Side-chain changes in a minibinder against a bacterial DUF3467 protein

The starting design was a 93-residue helical minibinder that lay against its target, a bacterial DUF3467 domain-containing protein, mainly through its first and third helices.

Target sequence: MDQQRQDPAPGQVQIKADEKELMGLYSNLLMIHHNVEEFTLNFIYIFPNGTQGKLLGSMIVSPGHAKRIWRALGENIARYEAQFGTIKEAPEPAPAPNVGFVQ

Starting design: NNEERFKLLKVFVKSIEDKEERKEILEKLEEKYEKGELDENKFEELVRLFRTQMHALSRLEYMKEDPNPSEEFIKEKKEKIKEAIEKIKKVLQ

The binder's first helix met the target's helical Glu19, Leu22 and Met23. Its third helix ran past the target's Tyr26 loop to the strand residues Tyr45, Lys54 and Leu56, while the following loop and fourth helix reached the target's Phe47, Pro48 and Gln52. All structures and effects described here were computed, and none was measured.

The first candidate, Phe12Leu, Glu65Arg and Pro67Asn, was predicted to bind more weakly than the start and could not be placed reliably. Phe12 in the first helix had only grazed the target's Leu22, and the loop's Pro67 had rested on its Phe47 and Gln52. Glu65, ending the third helix, had formed a salt bridge with the target's Lys54, which arginine would probably repel.

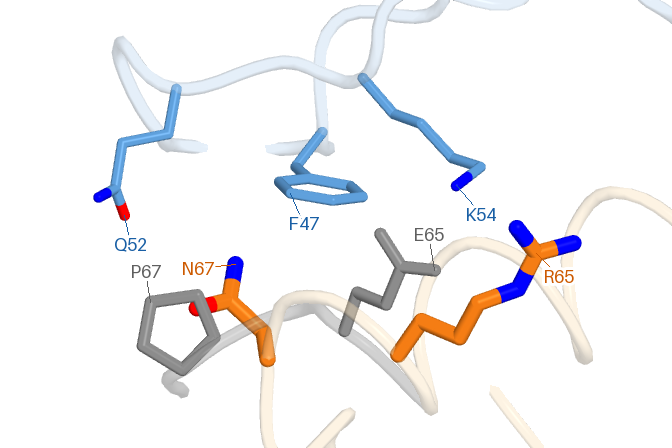
Glu65Arg and Pro67Asn overlaid on the earlier pose near the target's Phe47, Gln52 and Lys54, with old side chains gray, new ones orange and target residues blue. Throughout, dashed lines are the polar contacts of just the one model drawn; the discussion ignores those that don't recur across predictions.

With Glu65Ala and Pro67Tyr, predicted affinity decreased and the pose was uncertain. Alanine could not pair with the target's Lys54, and tyrosine replaced a compact, rigid loop residue with a bulky one. Either might have mattered.

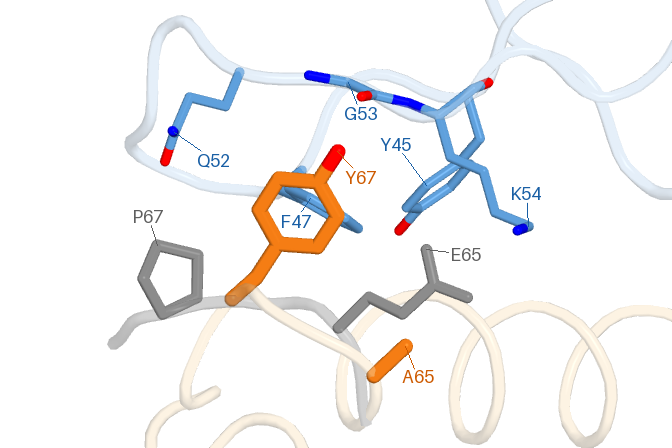
Pro67Tyr and Glu65Ala overlaid on the earlier pose near the target's Phe47, Gln52 and Lys54.

Lys14Ala with Arg59Phe weakened the modelled interaction, leaving no dependable pose. Lys14 in the first helix had formed a salt bridge with the target's Glu19. Arg59 in the third had touched the target's Tyr45 and hydrogen-bonded to its Tyr26. Neither replacement could supply those polar bonds.

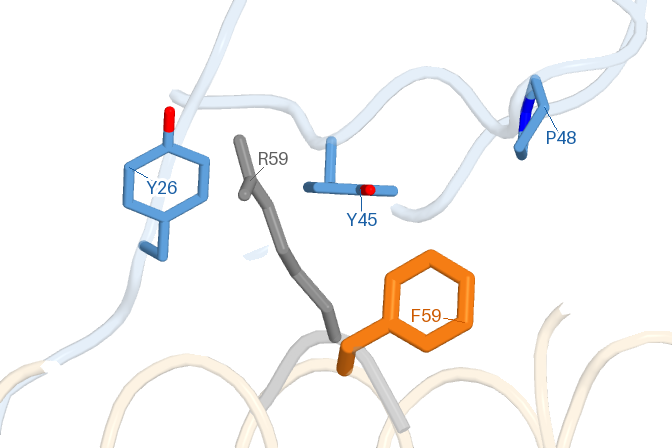
Arg59Phe beside the target's Tyr26, Tyr45 and Pro48.

Phe12Val and Tyr62Asn lowered predicted affinity, with the binder's placement in doubt. Tyr62 in the third helix had lain against the target's Tyr45 and Leu56 and hydrogen-bonded to the backbone of its Tyr26. Asparagine was probably too short to span them, though the valine may have contributed.

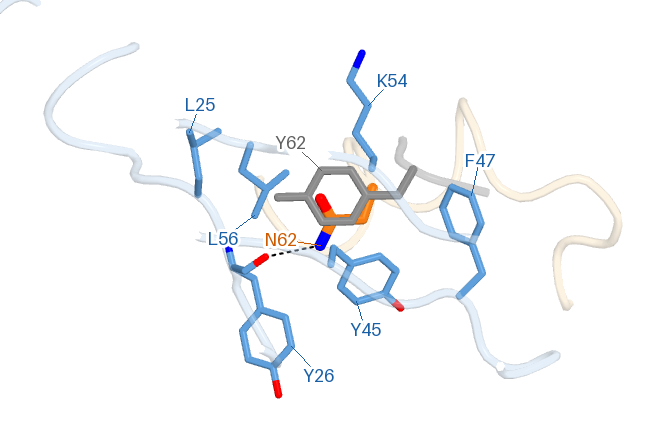
Tyr62Asn among the target's Tyr26, Tyr45 and Leu56.

The combination of Ser15Thr, Pro67Lys and Phe73Tyr was predicted to bind more weakly and found no reliable position. Ser15 in the first helix had touched the target's Met23, and Phe73 in the fourth its Pro48. Those changes were modest, so losing the loop's proline was a plausible but unproven cause.

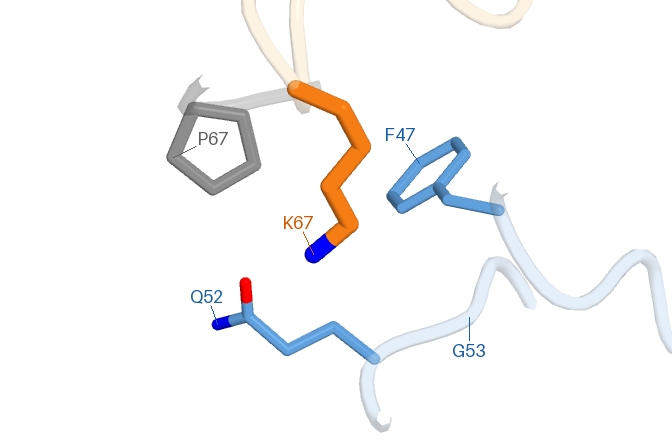
Pro67Lys overlaid on the earlier pose near the target's Phe47 and Gln52.

With Arg5Leu, Ser58Arg and Arg59Gln, the modelled interaction got stronger, and this candidate became the running best. Position 5 in the first helix made no lasting contact either way. In the third helix, Ser58 had only brushed the target, whereas arginine hydrogen-bonded to the backbone of the target's Gly24. Gln59 stayed against the target's Tyr26 and Tyr45, but the hydrogen bond moved to Tyr45. The binder's Tyr62 also reached the target's Lys54. The new polar bonds may have seated the helix better.

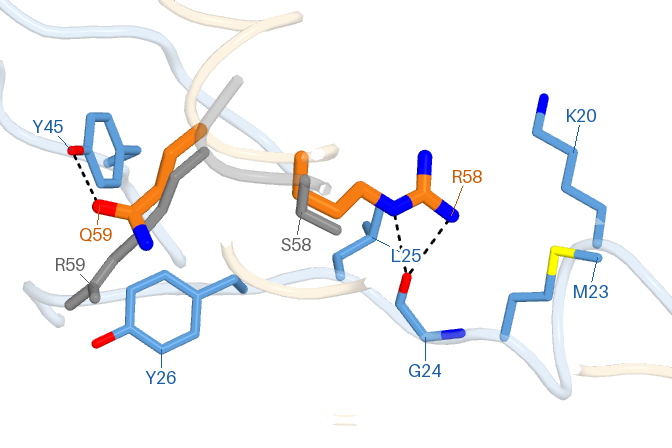
Arg59Gln and Ser58Arg near the target's Gly24, Tyr26 and Tyr45.

Val11Ile and Met63Leu increased predicted affinity, and both were kept. Isoleucine in the first helix touched the target's Glu19 and Met23, as valine had. In the third helix, Met63 had reached only the target's Pro48, while leucine also met its Tyr45 and Phe47. A branched hydrophobic side chain seemed to suit that cluster of rings.

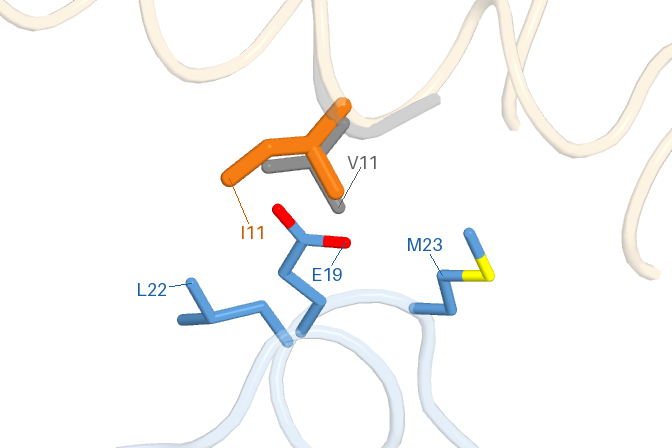
Val11Ile beside the target's Glu19, Leu22 and Met23.

Glu65Trp with Asp66Val made the modelled interaction much weaker. Tryptophan still lay against the target's Lys54, but without the salt bridge. In the loop, valine kept aspartate's contact with the target's Phe47 and added Gln52, while the binder's Leu63 lost the target's Tyr45 and Pro48. The added hydrophobic surface apparently could not repay these losses.

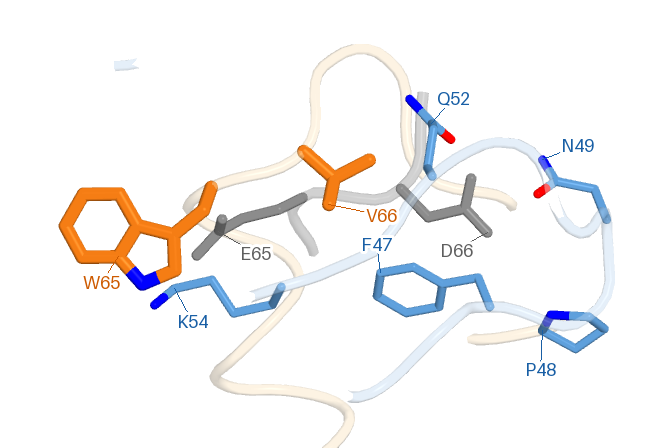
Glu65Trp and Asp66Val near the target's Phe47, Gln52 and Lys54.

Predicted affinity fell sharply with Ile11Ala, Ser15Phe and Phe73Gln, and no trustworthy pose emerged. Alanine shortened the side chain that had covered the target's Glu19 and Met23, phenylalanine may have crowded that methionine, and glutamine removed the ring facing the target's Pro48.

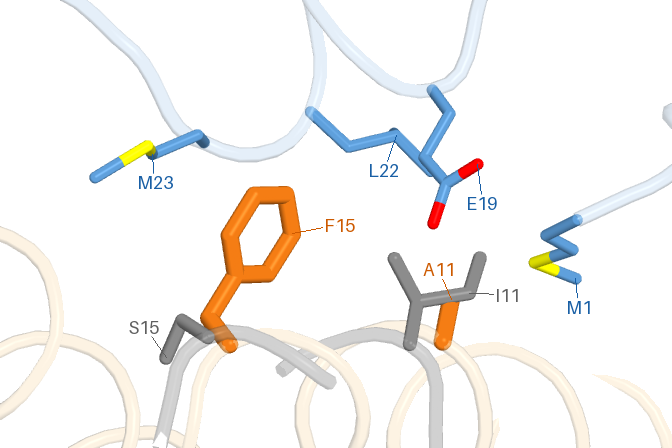
Ile11Ala and Ser15Phe near the target's Glu19, Leu22 and Met23.

The candidate carrying Gln59Arg and Phe73Leu was predicted to bind far more weakly, with its placement unresolved. It gave up the glutamine that had hydrogen-bonded to the target's Tyr45 and the ring against its Pro48. Arginine had been compatible with the starting pose, so it could not simply be blamed.

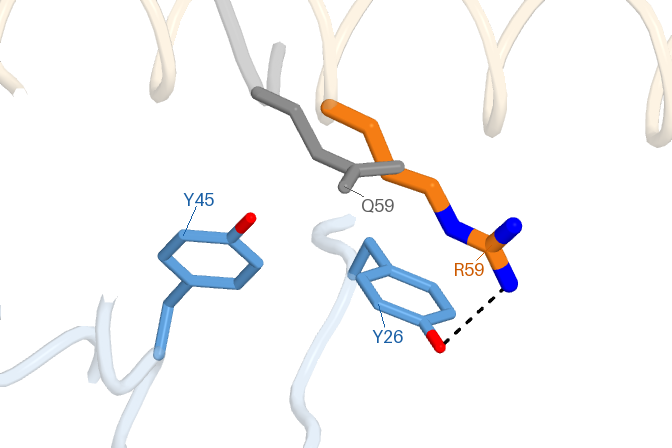
Gln59Arg beside the target's Tyr26 and Tyr45.

Lys14Phe and Glu65Gln greatly weakened the modelled interaction and left the pose uncertain. They removed the charges that had paired with the target's Glu19 and Lys54, probably loosening both ends of the interface.

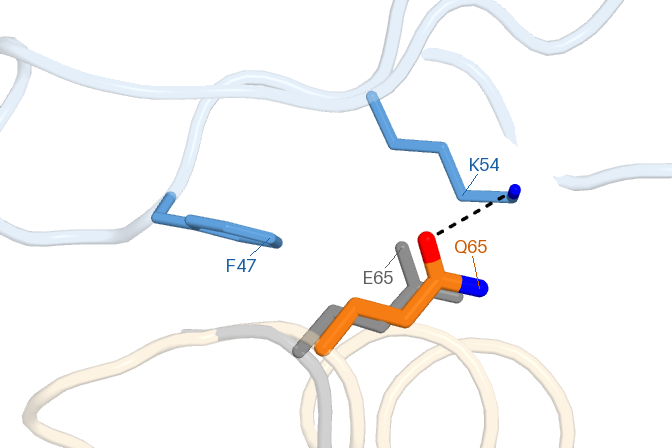
Glu65Gln near the target's Phe47 and Lys54.

With Arg58Ser and Pro67Arg, predicted affinity decreased. Serine lost the hydrogen bond to the target's Gly24 backbone and the contact with its Leu25, only skimming Tyr26. Arg67 hardly reached the target's Gln52 and lost its Phe47. Both sites thus held less of the target.

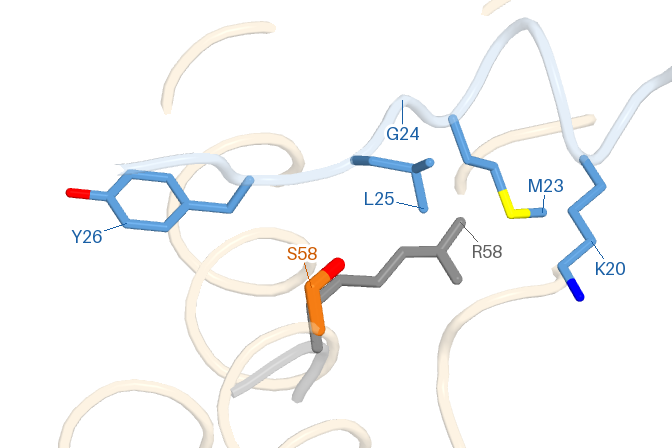
Arg58Ser near the target's Gly24, Leu25 and Tyr26.

Val47Tyr and His55Asn, both in the third helix, were predicted to bind more tightly and joined the running best. The binder's position 47 made no lasting contact before or after, and asparagine rested on the target's Tyr26 as histidine had. The binder's Leu8 gained the target's Leu22, while its Leu63 lost the target's Phe47. These contacts did not clearly explain the gain.

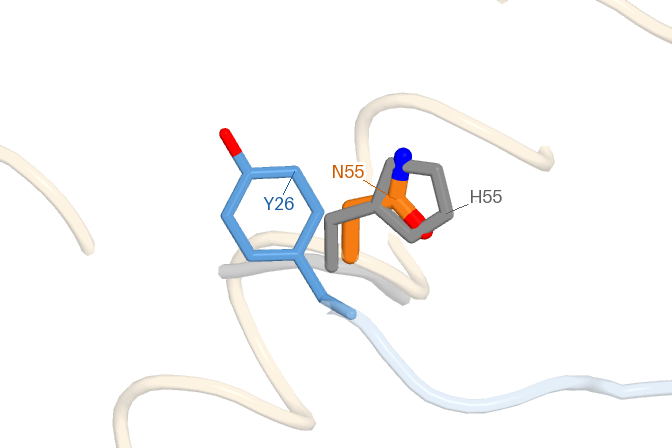
His55Asn beside the target's Tyr26.

Lys14Asn with Leu63Glu brought a large drop in predicted affinity. The salt bridge to the target's Glu19 became a neutral hydrogen bond. Glu63 lost the target's Tyr45 and scarcely met its Pro48, and the binder's Gln59 lost its bond to that tyrosine. A carboxylate probably suited this nonpolar patch poorly.

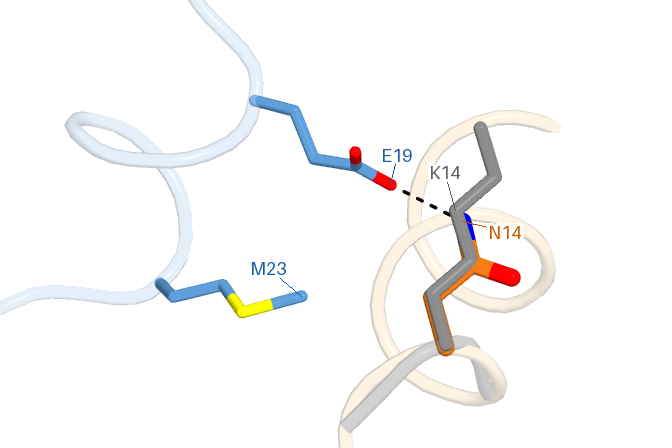
Lys14Asn near the target's Glu19 and Met23.

Gln53Arg, Met54Ile and Arg58Asn, all in the third helix, strengthened the modelled interaction and were carried forward. The binder's position 53 stayed clear of the target, and its Ile54 touched the target's Met23 as methionine had. Asn58 traded the target's Gly24 and Leu25 for contact with Tyr26 and a hydrogen bond to its backbone. Bonding to this loop's backbone may have mattered more than charge.

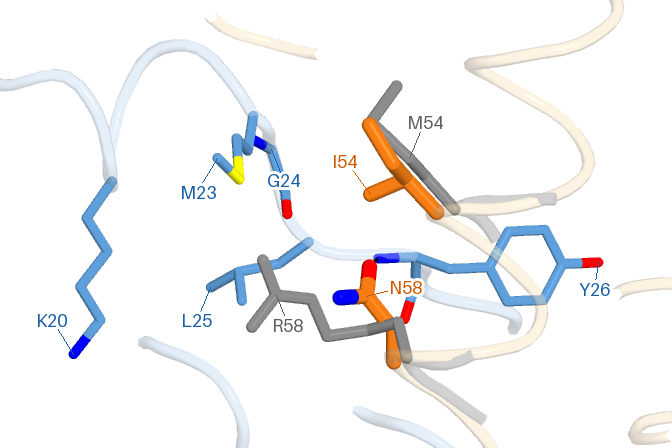
Arg58Asn and Met54Ile near the target's Met23, Gly24 and Tyr26.

Glu44Phe and Asp66Phe were predicted to bind much more weakly, with no credible placement. Glu44 in the third helix had made no lasting contact, while Asp66 had touched the target's Phe47. A large ring there may have disturbed the binder's loop.

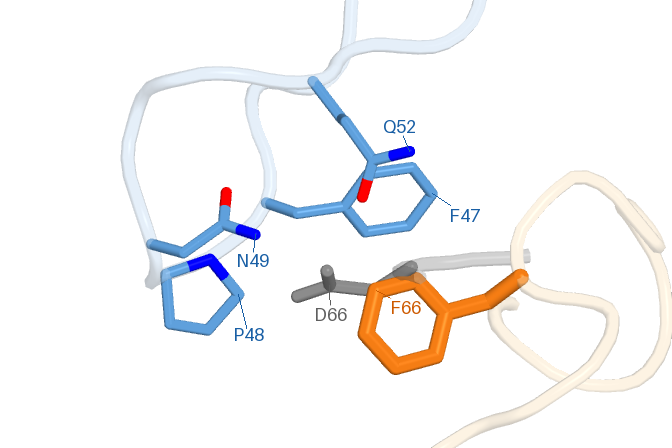
Asp66Phe near the target's Phe47, Pro48 and Gln52.

With Glu4Leu and Tyr62Lys, the modelled interaction got far weaker. Position 4 in the first helix remained out of contact. Lys62 kept only the target's Leu56, losing its Tyr45, its Lys54 and the hydrogen bond to its Tyr26 backbone. As with asparagine earlier, the missing aromatic ring and hydroxyl were the likely cause.

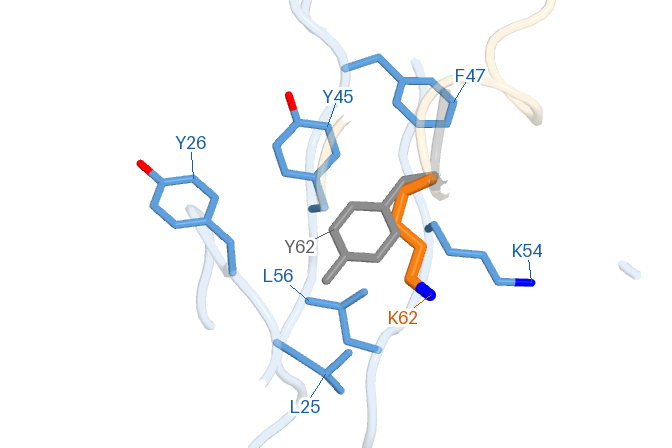
Tyr62Lys among the target's Tyr26, Tyr45, Lys54 and Leu56.

Glu44Tyr with Gln59Phe cut predicted affinity steeply and left the pose in doubt. The binder's position 44 had been outside the interface, whereas Gln59 had hydrogen-bonded to the target's Tyr45. Phenylalanine could not do that, which may explain why it fared poorly here as well as earlier.

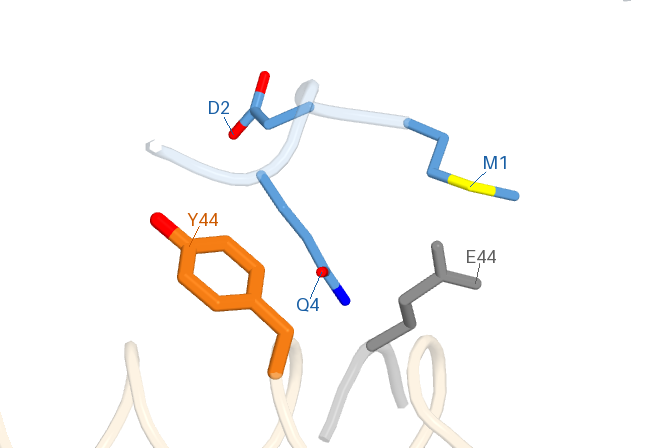
Glu44Tyr overlaid on the earlier pose with the target's Met1, Asp2 and Gln4.

The best design overall came from the candidate that added Gln53Arg, Met54Ile and Arg58Asn. It also carried Arg5Leu, Val11Ile, Val47Tyr, His55Asn, Arg59Gln and Met63Leu. Its interface was modelled with confidence, and it was predicted to bind far more tightly than the start.

Final design: NNEELFKLLKIFVKSIEDKEERKEILEKLEEKYEKGELDENKFEELYRLFRTRINALNQLEYLKEDPNPSEEFIKEKKEKIKEAIEKIKKVLQ

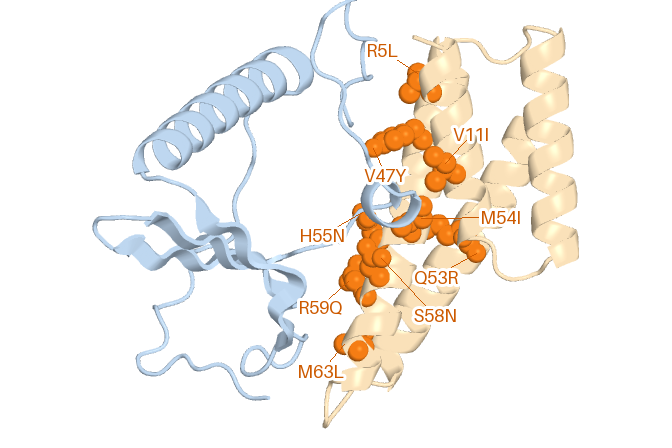
The final complex, with the target pale blue, the binder pale orange and side chains that differ from the start as orange spheres.

Because changes always came in groups, the preferences at single positions remained inferences. At the centre, the predictions favored the binder's Tyr62 spanning the target's Tyr26 loop and strands, with the amides Asn55, Asn58 and Gln59 around the target's Tyr26 and Tyr45. They favored branched hydrophobic side chains at binder positions 11 and 54 against the target's Met23, and at 63 by its Tyr45 and Phe47. At the edges they favored the binder's Lys14 opposite the target's Glu19 and its Glu65 opposite the target's Lys54, along with its original Asp66, Pro67 and Phe73. They argued against removing either salt bridge, replacing Tyr62, putting phenylalanine at 59 or a negative charge at 63, and adding bulk to the binder's loop.